Engineer: What surface of the target does this minibinder cover?

Analyst: A patch of the tRNA threonylcarbamoyladenosine biosynthesis protein TsaE from Leptonema, where leucines and a phenylalanine lie among acidic side chains and an arginine. Every structure and binding effect here comes from prediction, with no laboratory measurement behind it.

Engineer: The target sequence is: MNMVISNSETDTEKIANQFFNQELSQLPGAVLLLDGQLGAGKTAFVRTLGKAMGIVETVNSPTFNLLNQYRQNKSILYHYDLYRISELDLEELEFPDLWNNTIDGQFTIHAIEWWRRAADIKSSLPMFQIDLDFQPEENEMKRLIRISRI

The starting binder, with two helices, is: PSKEERRKILEEELEINQKEMEILRKEWKEAKEKIKNADGGDLEELKEELHDIRLEMIDTLAKIIKSEAMLEQ

Computed backbone of the complex, before any changes:
Amino acid sequence: MNMVISNSETDTEKIANQFFNQELSQLPGAVLLLDGQLGAGKTAFVRTLGKAMGIVETVNSPTFNLLNQYRQNKSILYHYDLYRISELDLEELEFPDLWNNTIDGQFTIHAIEWWRRAADIKSSLPMFQIDLDFQPEENEMKRLIRISRI
Amino acid sequence: PSKEERRKILEEELEINQKEMEILRKEWKEAKEKIKNADGGDLEELKEELHDIRLEMIDTLAKIIKSEAMLEQ
């Protein structure tokens, strides 16, 4: 999937569900690098993925928690916001090991907002970049959503 | 509480969480050493322990960052 137009929050949810069903559900896990302006729908996208994974707890923005963890059955969602964390803190806490880690028998998603704050995210898991680009000139609800396998 | 009193409370919370982080760093180092020395039988339990410590450190760091941000207002 290269580029898709969303004209509503419902469209964004449909795109996220399609991505899950067609790509993520076939994998042992993934690292998702989310990019987009404030209000572009990054957290709503991740919330939809959490529901698709079967997570019953509501997925909320991790901006002040740095990392929110959600577990349900054999699925784990790690939802990060790296905006406020330093590279030294990332190294001390070994975040690179965390988003490179899998747990046997569990489907693991690492959803990382503000990922460019880290110098070079690498993982043995499949990696995707998800860009949500706000297009208010045509429609206040319009976004261009690009999902790229890295 | 007054602005001065709120600031003092934030400063005390920051100091407490910084000391907690020092304790967690020691526990982190000890847990890493246990994993390094493991013969395989306890490895999964030790990795879970390390992960629990990491989550505690992340939570404590988040509190430190939040307190620092509020003190700058």

What happens with serine in place of the binder's Leu55, methionine in place of Leu61 and phenylalanine in place of Ala62?

Analyst: The variant ranks worse, with no reliable binding pose. These second-helix positions originally face the target: Leu55 grazes Leu67 and Gln69, while Leu61 and Ala62 both rest on Leu66. Phenylalanine may be too bulky, but the mutations' effects can't be separated.

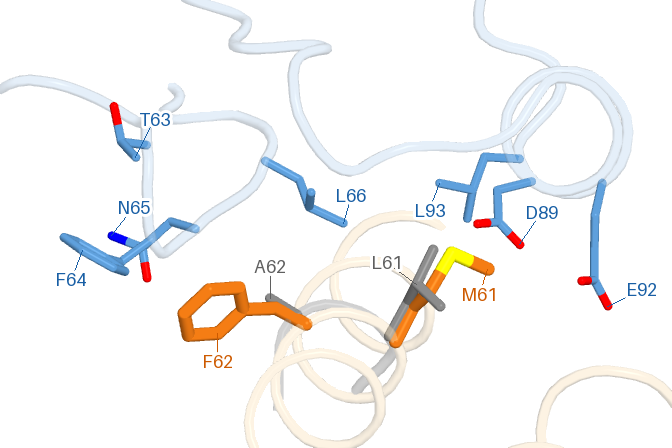
Methionine 61 and phenylalanine 62 near target Asn65, Leu66 and Asp89, with old side chains gray, new ones orange and target residues blue. Dashes in these pictures mark polar contacts in a single prediction; some don't hold up in repeat predictions, and the text doesn't count them.

Engineer: And lysine in place of Ile58?

Analyst: A predicted loss, again without a dependable pose. Ile58 sits against the target's Leu66, Leu67 and Phe95, and burying a charge among those nonpolar groups is probably costly.

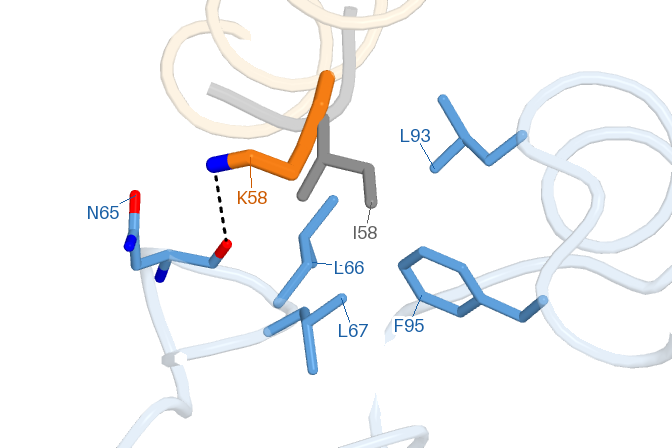
Lysine 58 with target Leu66, Leu67 and Phe95.

Engineer: Glutamine in place of Leu61?

Analyst: Predicted affinity holds steady. Glutamine keeps the contacts with target Leu66 and Asp89, trades Ile85 for Leu93, and hydrogen-bonds to Asp89. This partly polar spot seems to accept either side chain.

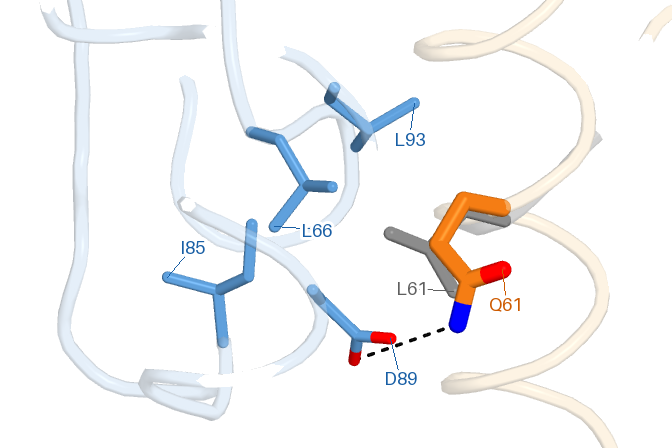
Glutamine 61 with target Leu66, Ile85, Asp89 and Leu93.

Engineer: Lysine in place of Glu48, with alanine in place of Glu72?

Analyst: It ranks about the same. Neither second-helix position has a lasting target contact before or after.

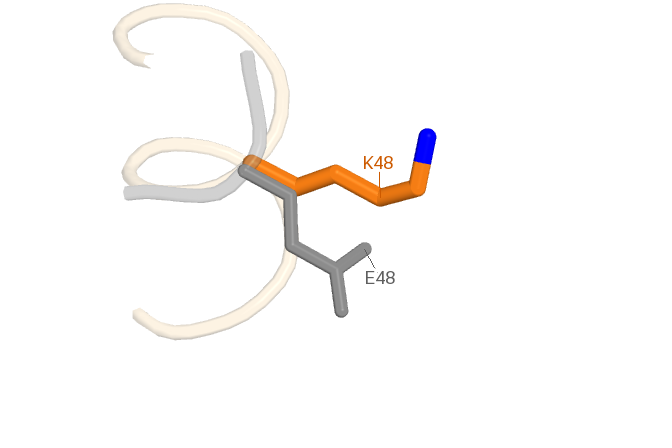
Lysine 48, with no target residue close enough to draw.

Engineer: In the first helix, alanine in place of Glu4 and phenylalanine in place of Trp28?

Analyst: The pair is computed to be neutral. Position 4 stays off the target, and phenylalanine lies against the target's Glu94 as tryptophan does, so one aromatic ring apparently stands in for the other.

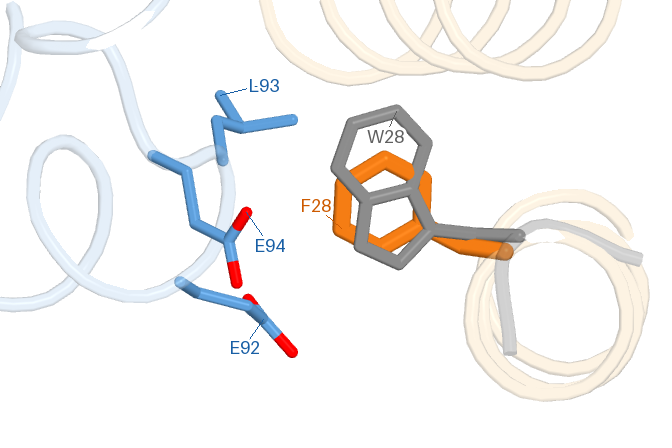
Phenylalanine 28 with target Glu92, Leu93 and Glu94.

Engineer: How does histidine in place of Lys66 fare?

Analyst: It ranks better and becomes the current lead. The lysine, late in the second helix, has no stable contact, and histidine only brushes the target's Arg84. Removing a positive charge near that arginine may help. Elsewhere, binder His51 gains packing on Leu98, and Met57 on Glu92.

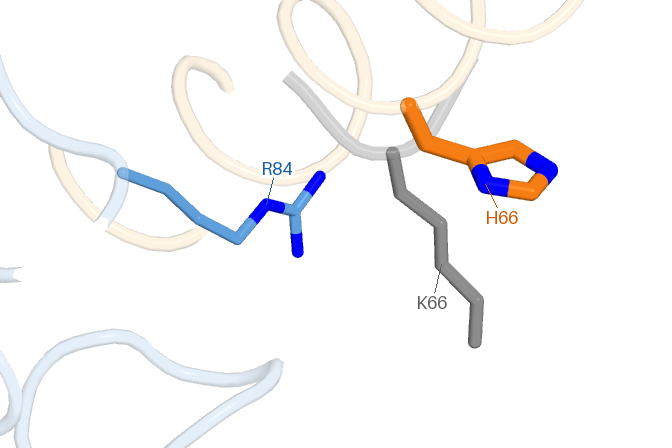
Histidine 66 with target Arg84.

Engineer: Histidine in place of Arg25, with glutamine in place of Leu61?

Analyst: That is a poorer predicted binder than the current lead. Arg25, in the first helix, forms a salt bridge with target Glu92, whereas the shorter histidine loses touch. Glutamine again hydrogen-bonds to Asp89. Since it is neutral alone in the starting design, the missing salt bridge is the likelier cause.

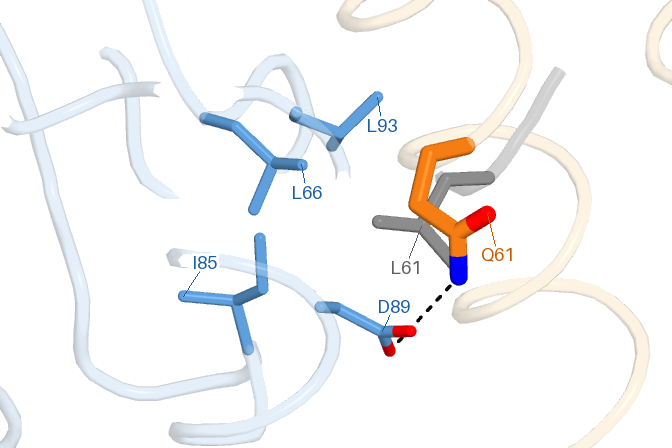
Glutamine 61 with target Leu66, Ile85, Asp89 and Leu93.

Engineer: Methionine in place of Lys32, leucine in place of Ile58 and serine in place of His66?

Analyst: Predicted affinity is far lower, and no trustworthy pose emerges. Methionine can't reproduce Lys32's salt bridge to target Glu94, leucine reshapes the side chain filling the hydrophobic patch, and serine removes the histidine beside Arg84. Any of these could contribute.

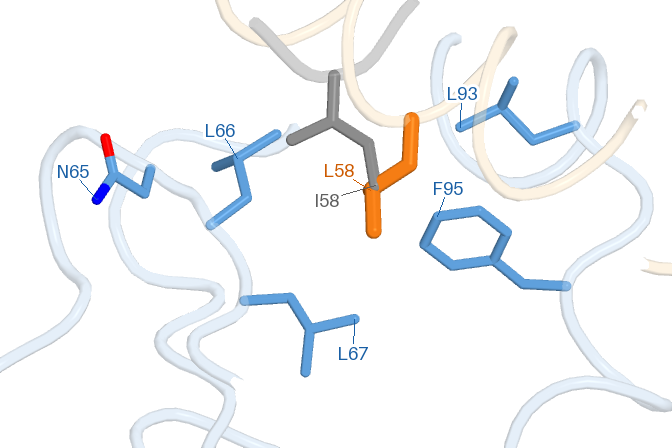
Leucine 58 with target Leu66, Leu67, Leu93 and Phe95.

Engineer: What about histidine in place of Trp28?

Analyst: It is computed to be unfavorable. Histidine hydrogen-bonds to target Glu94 but gives up tryptophan's packing against Leu93 and Glu94. With phenylalanine tolerated, I infer that a broad nonpolar ring matters more here than a hydrogen bond.

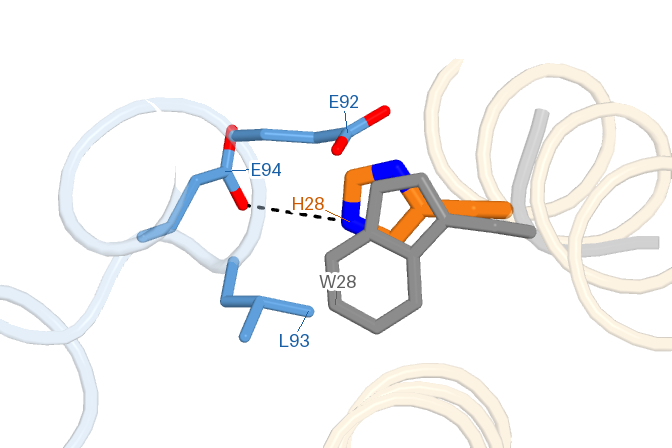
Histidine 28 with target Glu92, Leu93 and Glu94.

Engineer: Valine in place of Ala31?

Analyst: The ranking hardly moves. Neither side chain engages the target from this first-helix position.

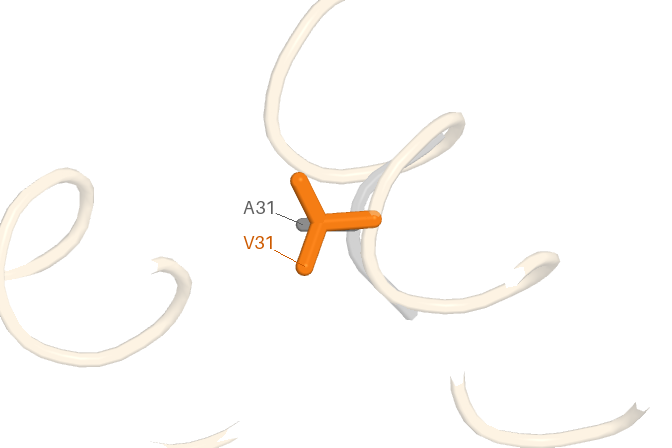
Valine 31, with no target residue close enough to draw.

Engineer: Arginine in place of Lys3, alanine in place of Lys29 and glutamate in place of Ala69?

Analyst: A predicted gain, and all three carry forward into the current lead. Positions 3 and 29 remain out of contact. Near the second helix's end, Glu69 forms a salt bridge with target Arg84, which alanine cannot. That is a plausible explanation, though no variant isolates it.

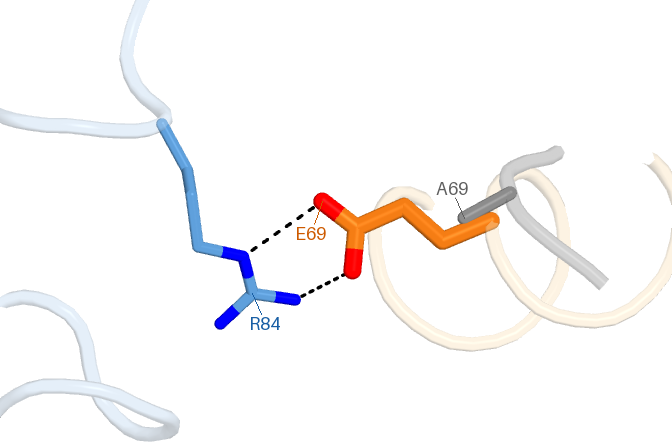
Glutamate 69 with target Arg84.

Engineer: Serine in place of Arg54, with tyrosine in place of Ile58?

Analyst: The variant ranks far worse. Arg54 hydrogen-bonds to the target's Leu93 backbone and lies against Leu93 and Leu98, while serine meets only Pro96. Tyrosine reaches Tyr80 and Pro96 but leaves Leu66 and Leu93. The binder shifts, and its Lys32 swaps Glu94 for Asp97. The new contacts apparently don't make up for the original fit.

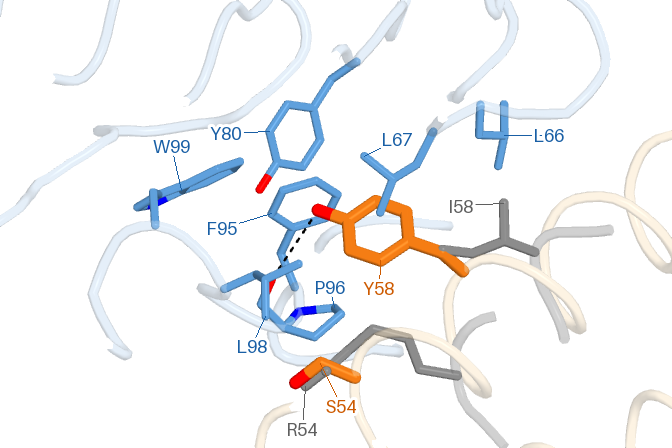
Serine 54 and tyrosine 58 with target Leu66, Tyr80, Phe95, Pro96 and Leu98.

Engineer: Arginine in place of Lys32, isoleucine in place of Met57 and valine in place of Ala62?

Analyst: A large predicted loss. Arginine preserves the salt bridge to target Glu94, and valine adds Phe64 to alanine's contacts. However, position 57 loses Glu92, and binder Ile58 loses Leu93. The newly branched side chains may disturb the close fit, but the contacts don't fully explain so large a drop.

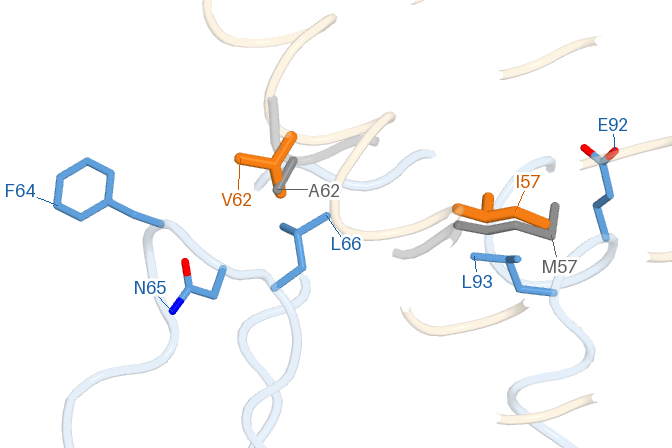
Isoleucine 57 and valine 62 with target Phe64, Asn65, Leu66, Glu92 and Leu93.

Engineer: Lysine in place of Glu27?

Analyst: Predicted affinity is essentially unchanged. This first-helix position makes no persistent target contact with either charge.

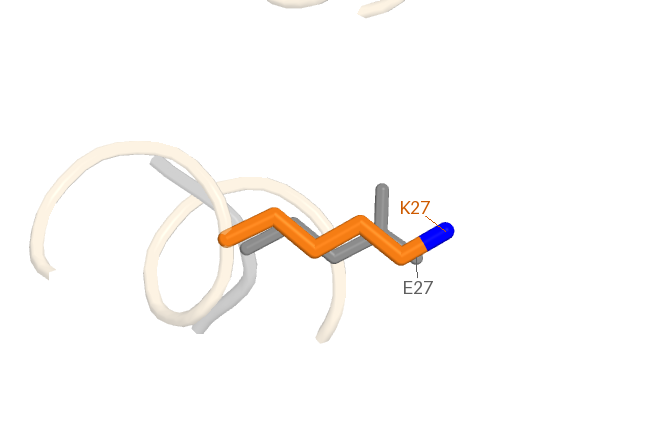
Lysine 27, with no target residue close enough to draw.

Engineer: Lysine in place of Glu27, together with lysine in place of Leu50?

Analyst: The combination is computed to be favorable, and both mutations enter the current lead. Leu50, in the second helix, has no regular partner on the target, but lysine there forms a salt bridge with Glu94. Binder Trp28 also gains a hydrogen bond to the Glu92 backbone. Because Lys27 alone is neutral, the gain points to Lys50, probably through charge pairing.

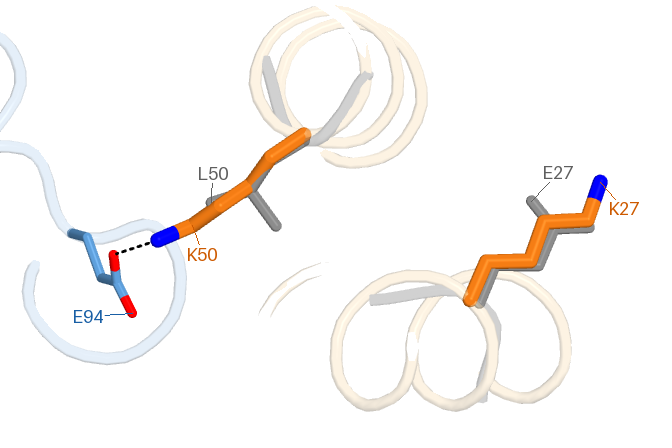
Lysines 27 and 50 with target Glu94.

Engineer: Proline in place of Arg25, with phenylalanine in place of Leu55?

Analyst: It is a much poorer predicted binder. Phenylalanine packs more fully against target Leu67 and Gln69 and reaches Tyr78, but proline forfeits the Glu92 salt bridge and may distort the first helix. Binder Glu44 also approaches the like-charged target Asp104. Both variants lacking Arg25 rank worse, though each carries another mutation.

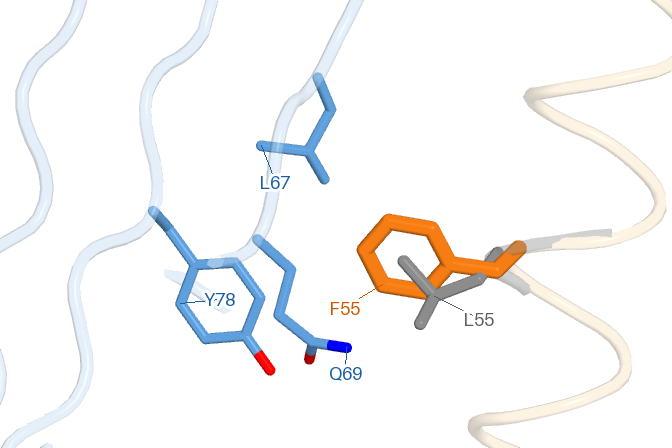
Phenylalanine 55 with target Leu67, Gln69 and Tyr78.

Engineer: Phenylalanine in place of Asp59?

Analyst: It ranks level with the current lead. Although it neighbors Ile58, neither side chain settles against the target.

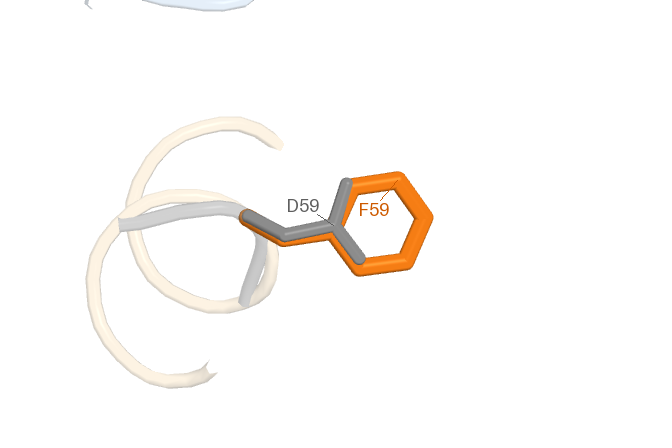
Phenylalanine 59, with no target residue close enough to draw.

Engineer: Arginine in place of Trp28, with methionine in place of Ile58?

Analyst: Predicted affinity is much lower. Arginine keeps the hydrogen bond to the target's Glu92 backbone and forms a salt bridge with Glu94, but loses the ring's packing. Methionine loses target Leu66. Both changes sacrifice nonpolar contact, which an added charge pair seemingly can't replace.

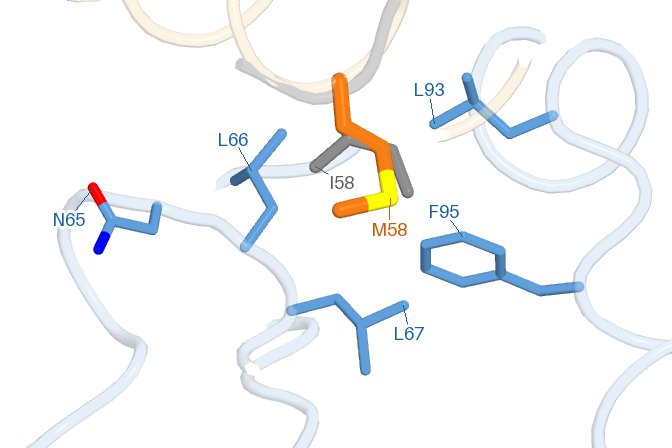
Methionine 58 with target Leu66, Leu67, Leu93 and Phe95.

Engineer: Which design ranks best overall?

Analyst: The one carrying Arg3, Lys27, Ala29, Lys50, His66 and Glu69. It ranks far better than the start, with a confidently predicted interface.

Its sequence is: PSREERRKILEEELEINQKEMEILRKKWAEAKEKIKNADGGDLEELKEEKHDIRLEMIDTLAKIIHSEEMLEQ

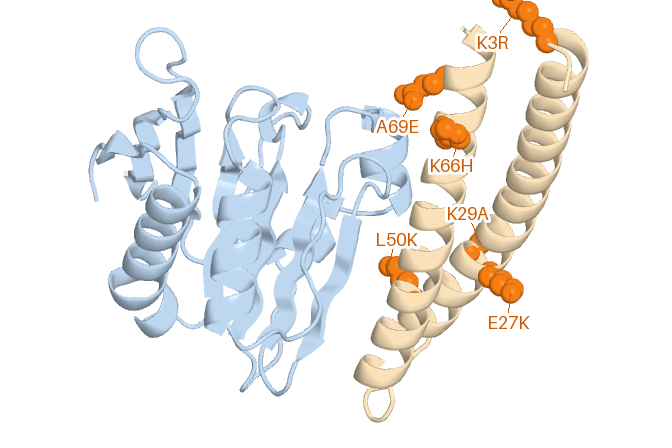
The final complex, with the target pale blue, the binder pale orange and side chains that differ from the start as orange spheres.

Engineer: So what does this target want from a binder?

Analyst: The predictions favor a snug hydrophobic center ringed by complementary charges. The binder's Ile58 sits on the target's Leu66, Leu67, Leu93 and Phe95, flanked by Met57, a small Ala62 and Ile65. Position 61 accepts leucine or glutamine, and position 28 suits a large, nonpolar aromatic ring.

Around that center, they favor Arg25 facing target Glu92, Lys32 and Lys50 facing Glu94, and Glu69 and His66 beside Arg84. Binder Arg54 holds the Leu93 backbone, and His51 hydrogen-bonds to Gln69.

They disfavor charge at 58, and every variant replacing that isoleucine ranks worse, though mostly alongside other mutations. They also argue against removing Arg25 or trading the packing at 28 for a polar contact.